Antibody recognition of a serine O-acetyltransferase from Bacteroidales

The surface covered by this antibody Fv is a patch of short strands and loops on a Bacteroidales serine O-acetyltransferase, possibly a single domain of the enzyme. Valines and prolines lie there among charged side chains. All structures here are computed, and every verdict on binding comes from a prediction rather than a measurement.

Target: MTIYQGCTIGGIHGKGAPVLGDGVVMYAGAKVVGKIKIGNNVVIGANAVVVEDIPDNAVVVGVPGKVVSLNASKITKYFN

Starting Fv: VH: EVQLQQSGPELVKPGASVKMSCKASGYTSTYSVIHWVKQKPGQGLEWIGYILLGMDIIKYNEKFKGKATLTSDKSSSTAYMELSSLTSEDSAVYYCARGNYMGYWGQGTLVTVSA VL: DIVMTQSPATLSVTPGDRVSLSCRASQSIGKLLHWYRQKSHESPRLLIKYASMLESGIPSRFSGSGSGSDFTLSINSVEPEDVGVYYCQNVMYVHETFGSGTKLEIK

This is the structural model for those sequences.
Amino acid sequence: MTIYQGCTIGGIHGKGAPVLGDGVVMYAGAKVVGKIKIGNNVVIGANAVVVEDIPDNAVVVGVPGKVVSLNASKITKYFN
Amino acid sequence: EVQLQQSGPELVKPGASVKMSCKASGYTSTYSVIHWVKQKPGQGLEWIGYILLGMDIIKYNEKFKGKATLTSDKSSSTAYMELSSLTSEDSAVYYCARGNYMGYWGQGTLVTVSA
Amino acid sequence: DIVMTQSPATLSVTPGDRVSLSCRASQSIGKLLHWYRQKSHESPRLLIKYASMLESGIPSRFSGSGSGSDFTLSINSVEPEDVGVYYCQNVMYVHETFGSGTKLEIK
């Protein structure tokens, strides 16, 4: 898992916290919040706010975080 | 489990406004994306917009800008939709739904606009 | 806006039939498409997310396929409880839109 500056991973108002799969990349300022599951090989764009489950290989951007691709391997080059 | 409870049916006159509610309960009520969907009798589903509870990030279908206003109250995990300048074309069931894939739906609020 | 076209408008079948419902997007949406069923007097129910991912609690006779602009919902052996209107939904980033619906009914 790769986490850039200013990222947040946390539960709110309860016991539950996010569960992140293998190979997740969180770009600068990305936030994953709540009892949610992030799949394997997910890319979370800068300053995205993810508040629900994300399937494997997704690229997630924006607030609220929305899946814009299910082919994160294609997108990884773009963000590097 | 997540449940969405919507406010009761409304009978209103043309030109009035109506404000309906969608209360999220259960595990995931802190930050939720709440969508609103219109269904006229015997017709299909029409997406109105969404609101991210707690941050008030809102997106409207362009068709509903000026007609619908989305607001929220984070402390009660409640989303609101107000419809203004009502006409007979606004008579419909209005659903709220939670999540990017709308896995949880409220029971709907019937709005009847009658002179 | 992305227009979602569903066909056929109405499909009459016999229990046990294998059926396919079509949904076409006016431009490519990748796999960013969900399927719902709405029974009479009920709220819609999510069946399939992201074109092919079966929602928890939905019977395995339901499946989804497609990518780009052409998508299919399949029911491999229709049961009487499957009667209702089926909607596809584009969930691509900017504007979410529903298809016109396919009414599934039993002969």

Binder residues carry HC or LC for the heavy or light chain, numbered sequentially along each; unprefixed residues belong to the target. Each candidate is built from, and compared with, the incumbent, the best design so far.

1. The short version for HC L52F with HC I57R, both in CDR-H2: likely better binding. The leucine reaches only P64, whereas phenylalanine also covers V49, V51 and V63, plausibly burying more nonpolar surface. The arginine replaces a nonpolar contact at V63 with a hydrogen bond to its backbone. The credit cannot be divided, and both swaps enter the incumbent.

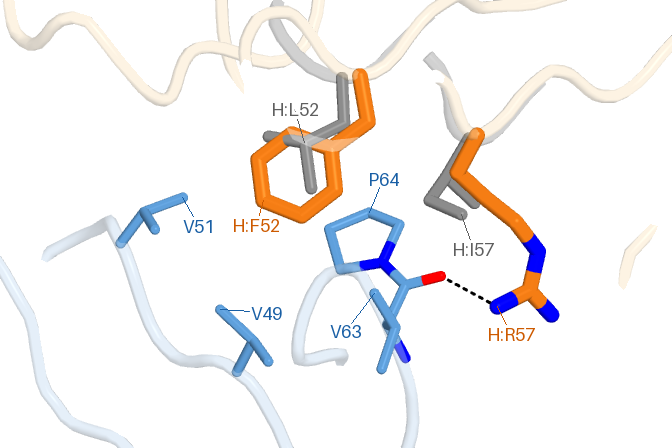
HC L52F and HC I57R beside V49, V51, V63 and P64, with old side chains gray, new ones orange and target residues blue. These views use one predicted model apiece and draw its polar contacts as dashes; the text counts only contacts that most of the models share.

2. For LC Y50D, the predicted effect on binding is strongly unfavorable. This CDR-L2 tyrosine lies against P55, V67 and L70, and aspartate retains only L70. A small, charged group appears to be a poor substitute for a broad ring on a nonpolar patch.

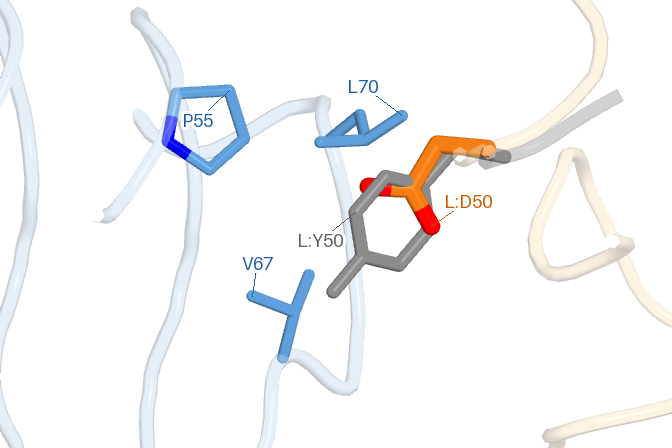
LC Y50D with P55, V67 and L70.

3. HC G99N leaves the Fv a stronger predicted binder. Glycine at this CDR-H3 position only grazes E52, while asparagine rests against it. The added contact seems to outweigh losses elsewhere, including the hydrogen bond from HC R57. The swap is carried forward.

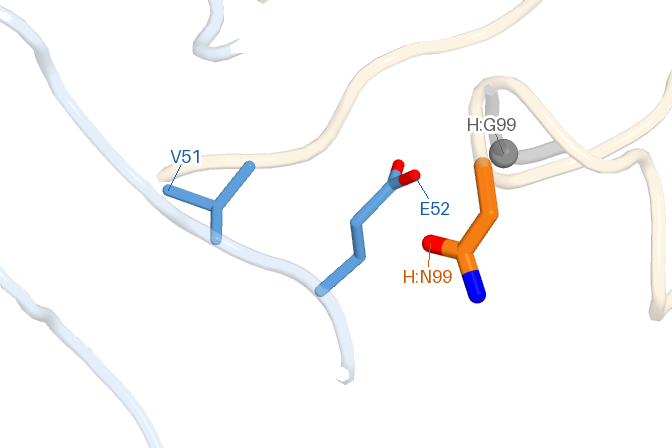
HC G99N with V51 and E52.

4. With HC Y27H, HC N100T and LC M53E, predicted binding weakens. Histidine gives up a marginal approach to K15 and K35, and glutamate loosens the methionine's contact with P55. Threonine still bonds to E52 but loses the asparagine's hydrogen bond to the G65 backbone. Any of these could contribute.

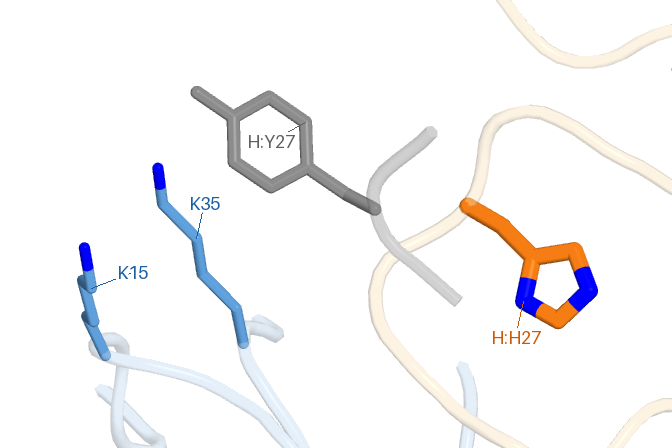
HC Y27H with K15 and K35.

5. Modelled binding by the HC Y27R, HC Y50R and LC Y50E variant trails that of the incumbent by far. No reliable pose emerges, so its contacts are unknown. Charges replace the rings that cover P64 (HC Y50) and P55, V67 and L70 (LC Y50), a plausible cause given candidate 2.

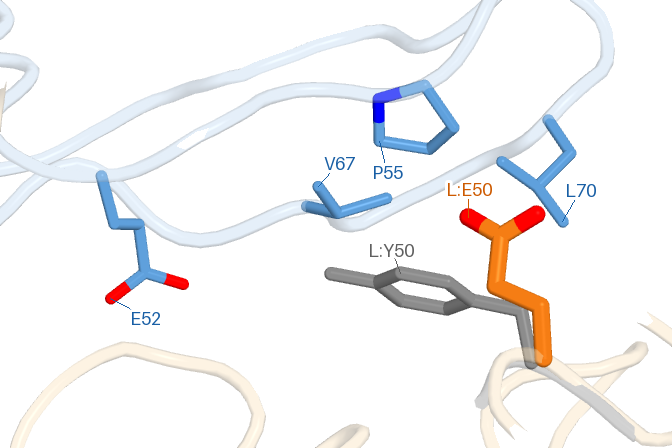
LC Y50E, laid onto the earlier design's pose, with E52, P55, V67 and L70.

6. The short version for HC N99H, HC Y101N and LC Y50V: likely much worse binding. The model again cannot place the Fv with confidence. Both original HC residues adjoin E52, and valine, though nonpolar, may be too short to stand in for LC Y50. Their separate effects are unresolved.

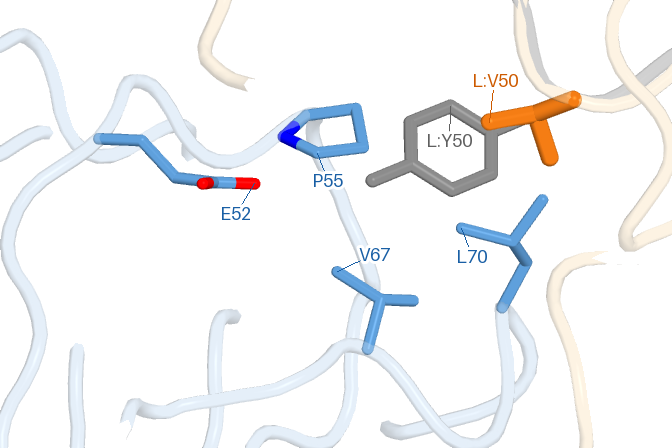
LC Y50V, laid onto the earlier design's pose, with E52, P55, V67 and L70.

7. For HC F52Y with HC Y101T, the prediction is unfavorable. The new tyrosine keeps V63 and P64 but loses V49 and V51, perhaps because its hydroxyl sits poorly among valines. Threonine largely withdraws from E52, which offers a second possible cause.

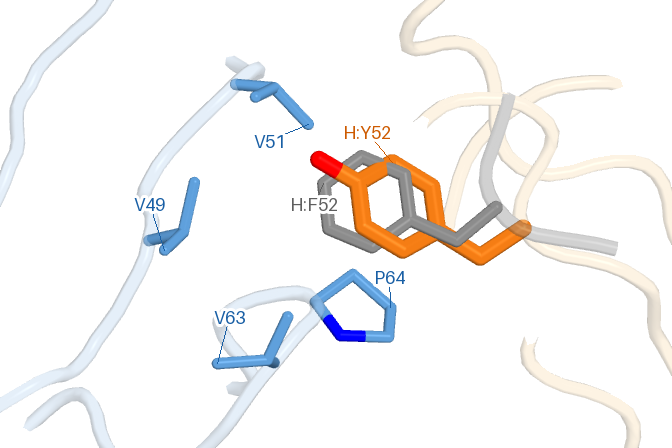
HC F52Y with V49, V51, V63 and P64.

8. HC S29T and HC R57S leave the Fv an about equally good binder in the model. Neither residue at HC 29 engages the target steadily. Serine hydrogen-bonds to the backbone of V63, a residue the arginine leans on, so length and charge seem dispensable here. The incumbent stays.

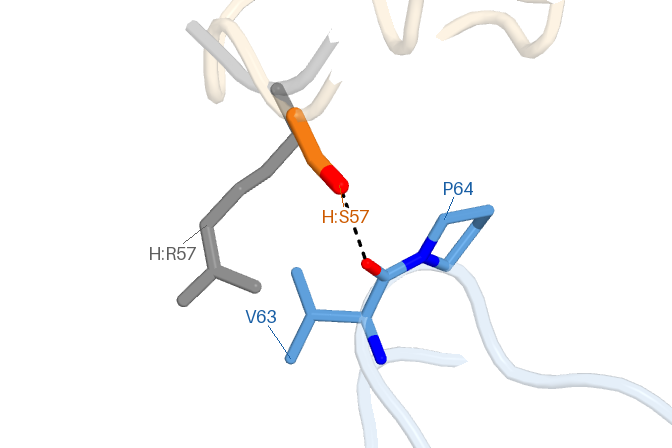
HC R57S with V63 and P64.

9. With HC F52Y and LC Y93N, predicted binding weakens sharply. The tyrosine at HC 52 keeps V51 this time but again misses V49. In CDR-L3, asparagine preserves the hydrogen bond made by the LC 93 backbone to K66. These modest contact changes do not explain so large a drop.

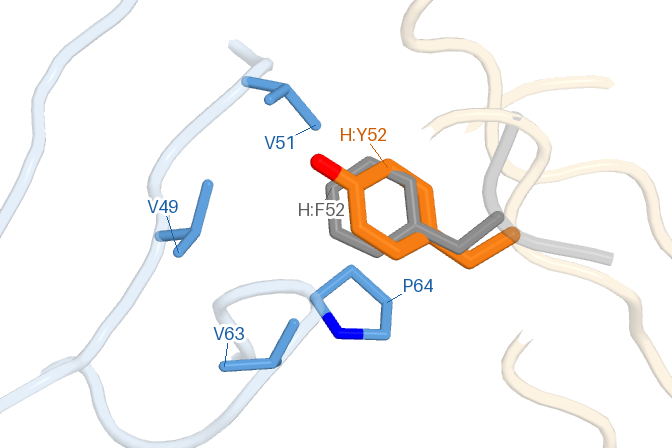
HC F52Y with V49, V51, V63 and P64.

10. Computed binding by the HC Y50A and HC F52G variant falls below that of the incumbent. Alanine no longer reaches P64, and glycine only brushes it, leaving the valines behind. HC M55 picks up V51 and P64 but apparently cannot make up for the missing rings.

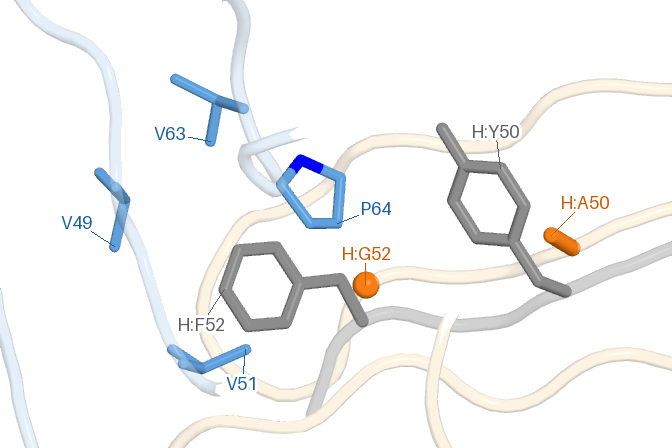
HC F52G and HC Y50A with V49, V51, V63 and P64.

11. The short version for HC T28V: likely no change. Both side chains only skim I12, so trading a hydroxyl for a methyl at this edge of CDR-H1 seems to matter little, despite some new contacts elsewhere. The swap is not kept.

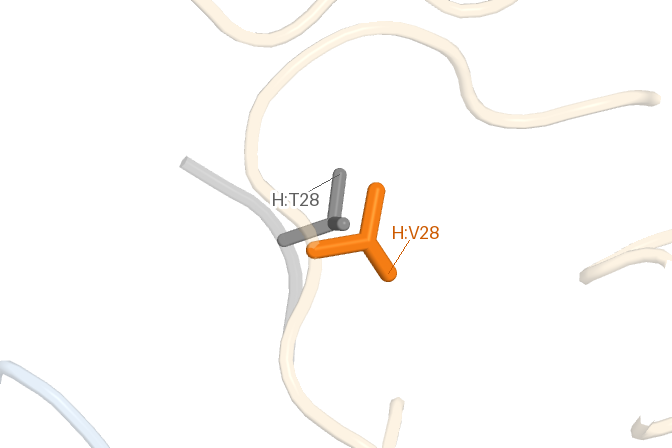
HC T28V, with no target residue close enough to be drawn.

12. For HC Y101T alone, the predicted effect is negligible. The tyrosine's contact with E52 gives way to a hydrogen bond from the binder's backbone. The incumbent stands, and the tolerance suggests that HC F52Y is the main liability in candidate 7.

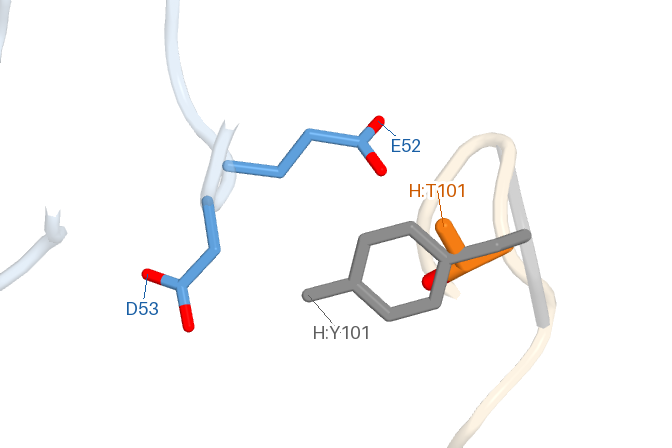
HC Y101T with E52 and D53.

13. HC N100W, LC V91T and LC E96T leave the Fv a stronger predicted binder. Tryptophan preserves the hydrogen bonds to E52 and the G65 backbone while extending over P64 and K66. LC 91 keeps its backbone bond to K66, and a similar bond moves from LC Y93 to LC M92. LC T96 forfeits the glutamate's salt bridge with K66. The indole's added coverage may compensate, though no swap is tested alone. All three join the incumbent.

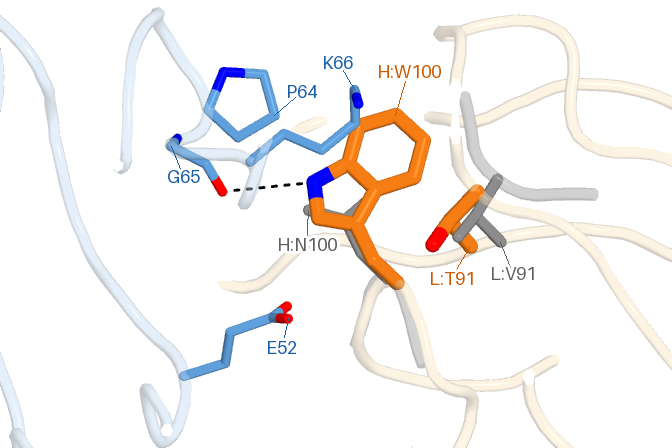
HC N100W and LC V91T with E52, P64, G65 and K66.

14. With HC Y31W, LC Y50I and LC Y93N, expected binding weakens greatly. Tryptophan keeps V33 but trades I12 for the target's K31 and V49. Isoleucine holds P55 while losing V67 and L70, and LC 93 remains marginal to K66. The lost LC Y50 ring is a likely culprit, although LC Y93N also accompanies the large drop in candidate 9.

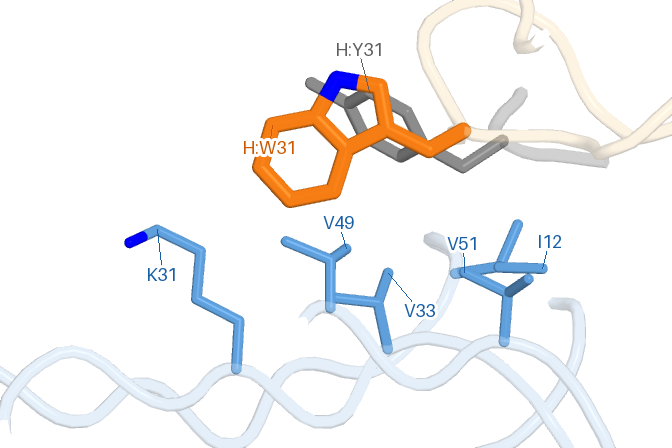
HC Y31W with the target's I12, K31, V33, V49 and V51.

15. Predicted binding by the HC Y27L and HC Y50K variant lags far behind that of the incumbent. Leucine finds I12, but lysine abandons P64 and the pose shifts. HC F52 comes away from V49, V51 and V63, a loss that new contacts elsewhere seemingly fail to offset.

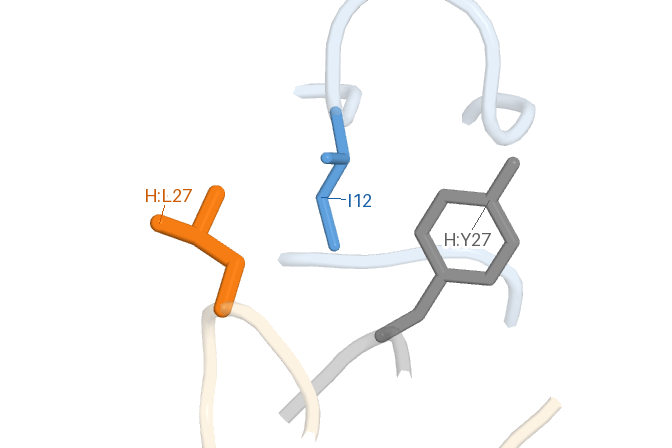
HC Y27L with I12, the old binder laid onto the new pose.

16. The short version for HC S29W, HC Y50D and HC Y101R: likely worse binding. HC 29 still makes no lasting contact, and arginine exchanges contact with E52 for a salt bridge to D53. Aspartate loses P64, as does HC W100, so uncovering that proline may cost more than the charge pair returns.

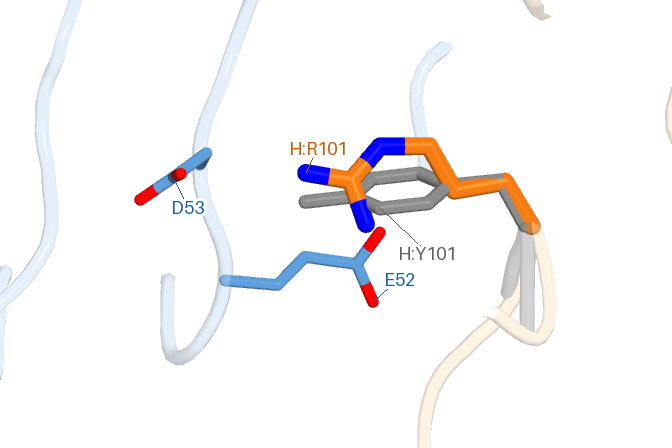
HC Y101R with E52 and D53.

The best design overall is candidate 13, which carries HC L52F, HC I57R, HC G99N, HC N100W, LC V91T and LC E96T. Its modelled interface is confident, and it is predicted to bind far better than the starting Fv.

Final Fv: VH: EVQLQQSGPELVKPGASVKMSCKASGYTSTYSVIHWVKQKPGQGLEWIGYIFLGMDRIKYNEKFKGKATLTSDKSSSTAYMELSSLTSEDSAVYYCARNWYMGYWGQGTLVTVSA VL: DIVMTQSPATLSVTPGDRVSLSCRASQSIGKLLHWYRQKSHESPRLLIKYASMLESGIPSRFSGSGSGSDFTLSINSVEPEDVGVYYCQNTMYVHTTFGSGTKLEIK

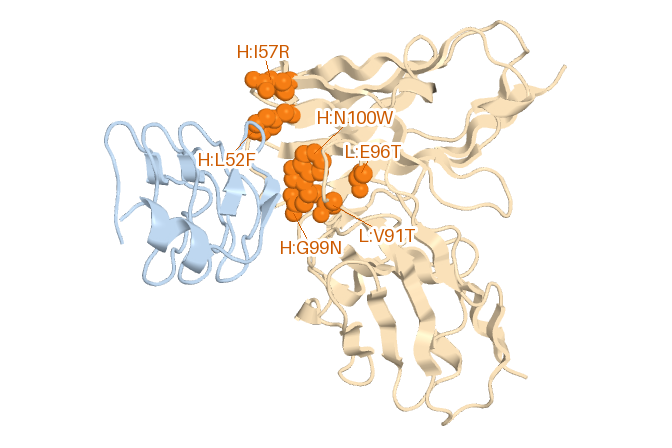
The whole final complex, with the target pale blue, the binder pale orange and side chains that differ from the start as orange spheres.

The predictions favor aromatic cover for this target's nonpolar patches: tyrosine at LC 50 over P55, V67 and L70, phenylalanine at HC 52 over V49, V51, V63 and P64, and tyrosine at HC 50 against P64. In CDR-H3 they favor asparagine over glycine at HC 99 beside E52, and the best design has tryptophan at HC 100 spanning E52, P64 and K66. CDR-L3 holds K66 through backbone hydrogen bonds, with no apparent need for a salt bridge. Smaller polar residues are tolerated at HC 57 and HC 101, as are conservative swaps at HC 28 and HC 29.

The predictions argue against charged or smaller side chains at position 50 of either chain, tyrosine or glycine at HC 52, and possibly asparagine at LC 93. Of these, only LC Y50D is tested alone, making the LC tyrosine the best-supported residue to preserve.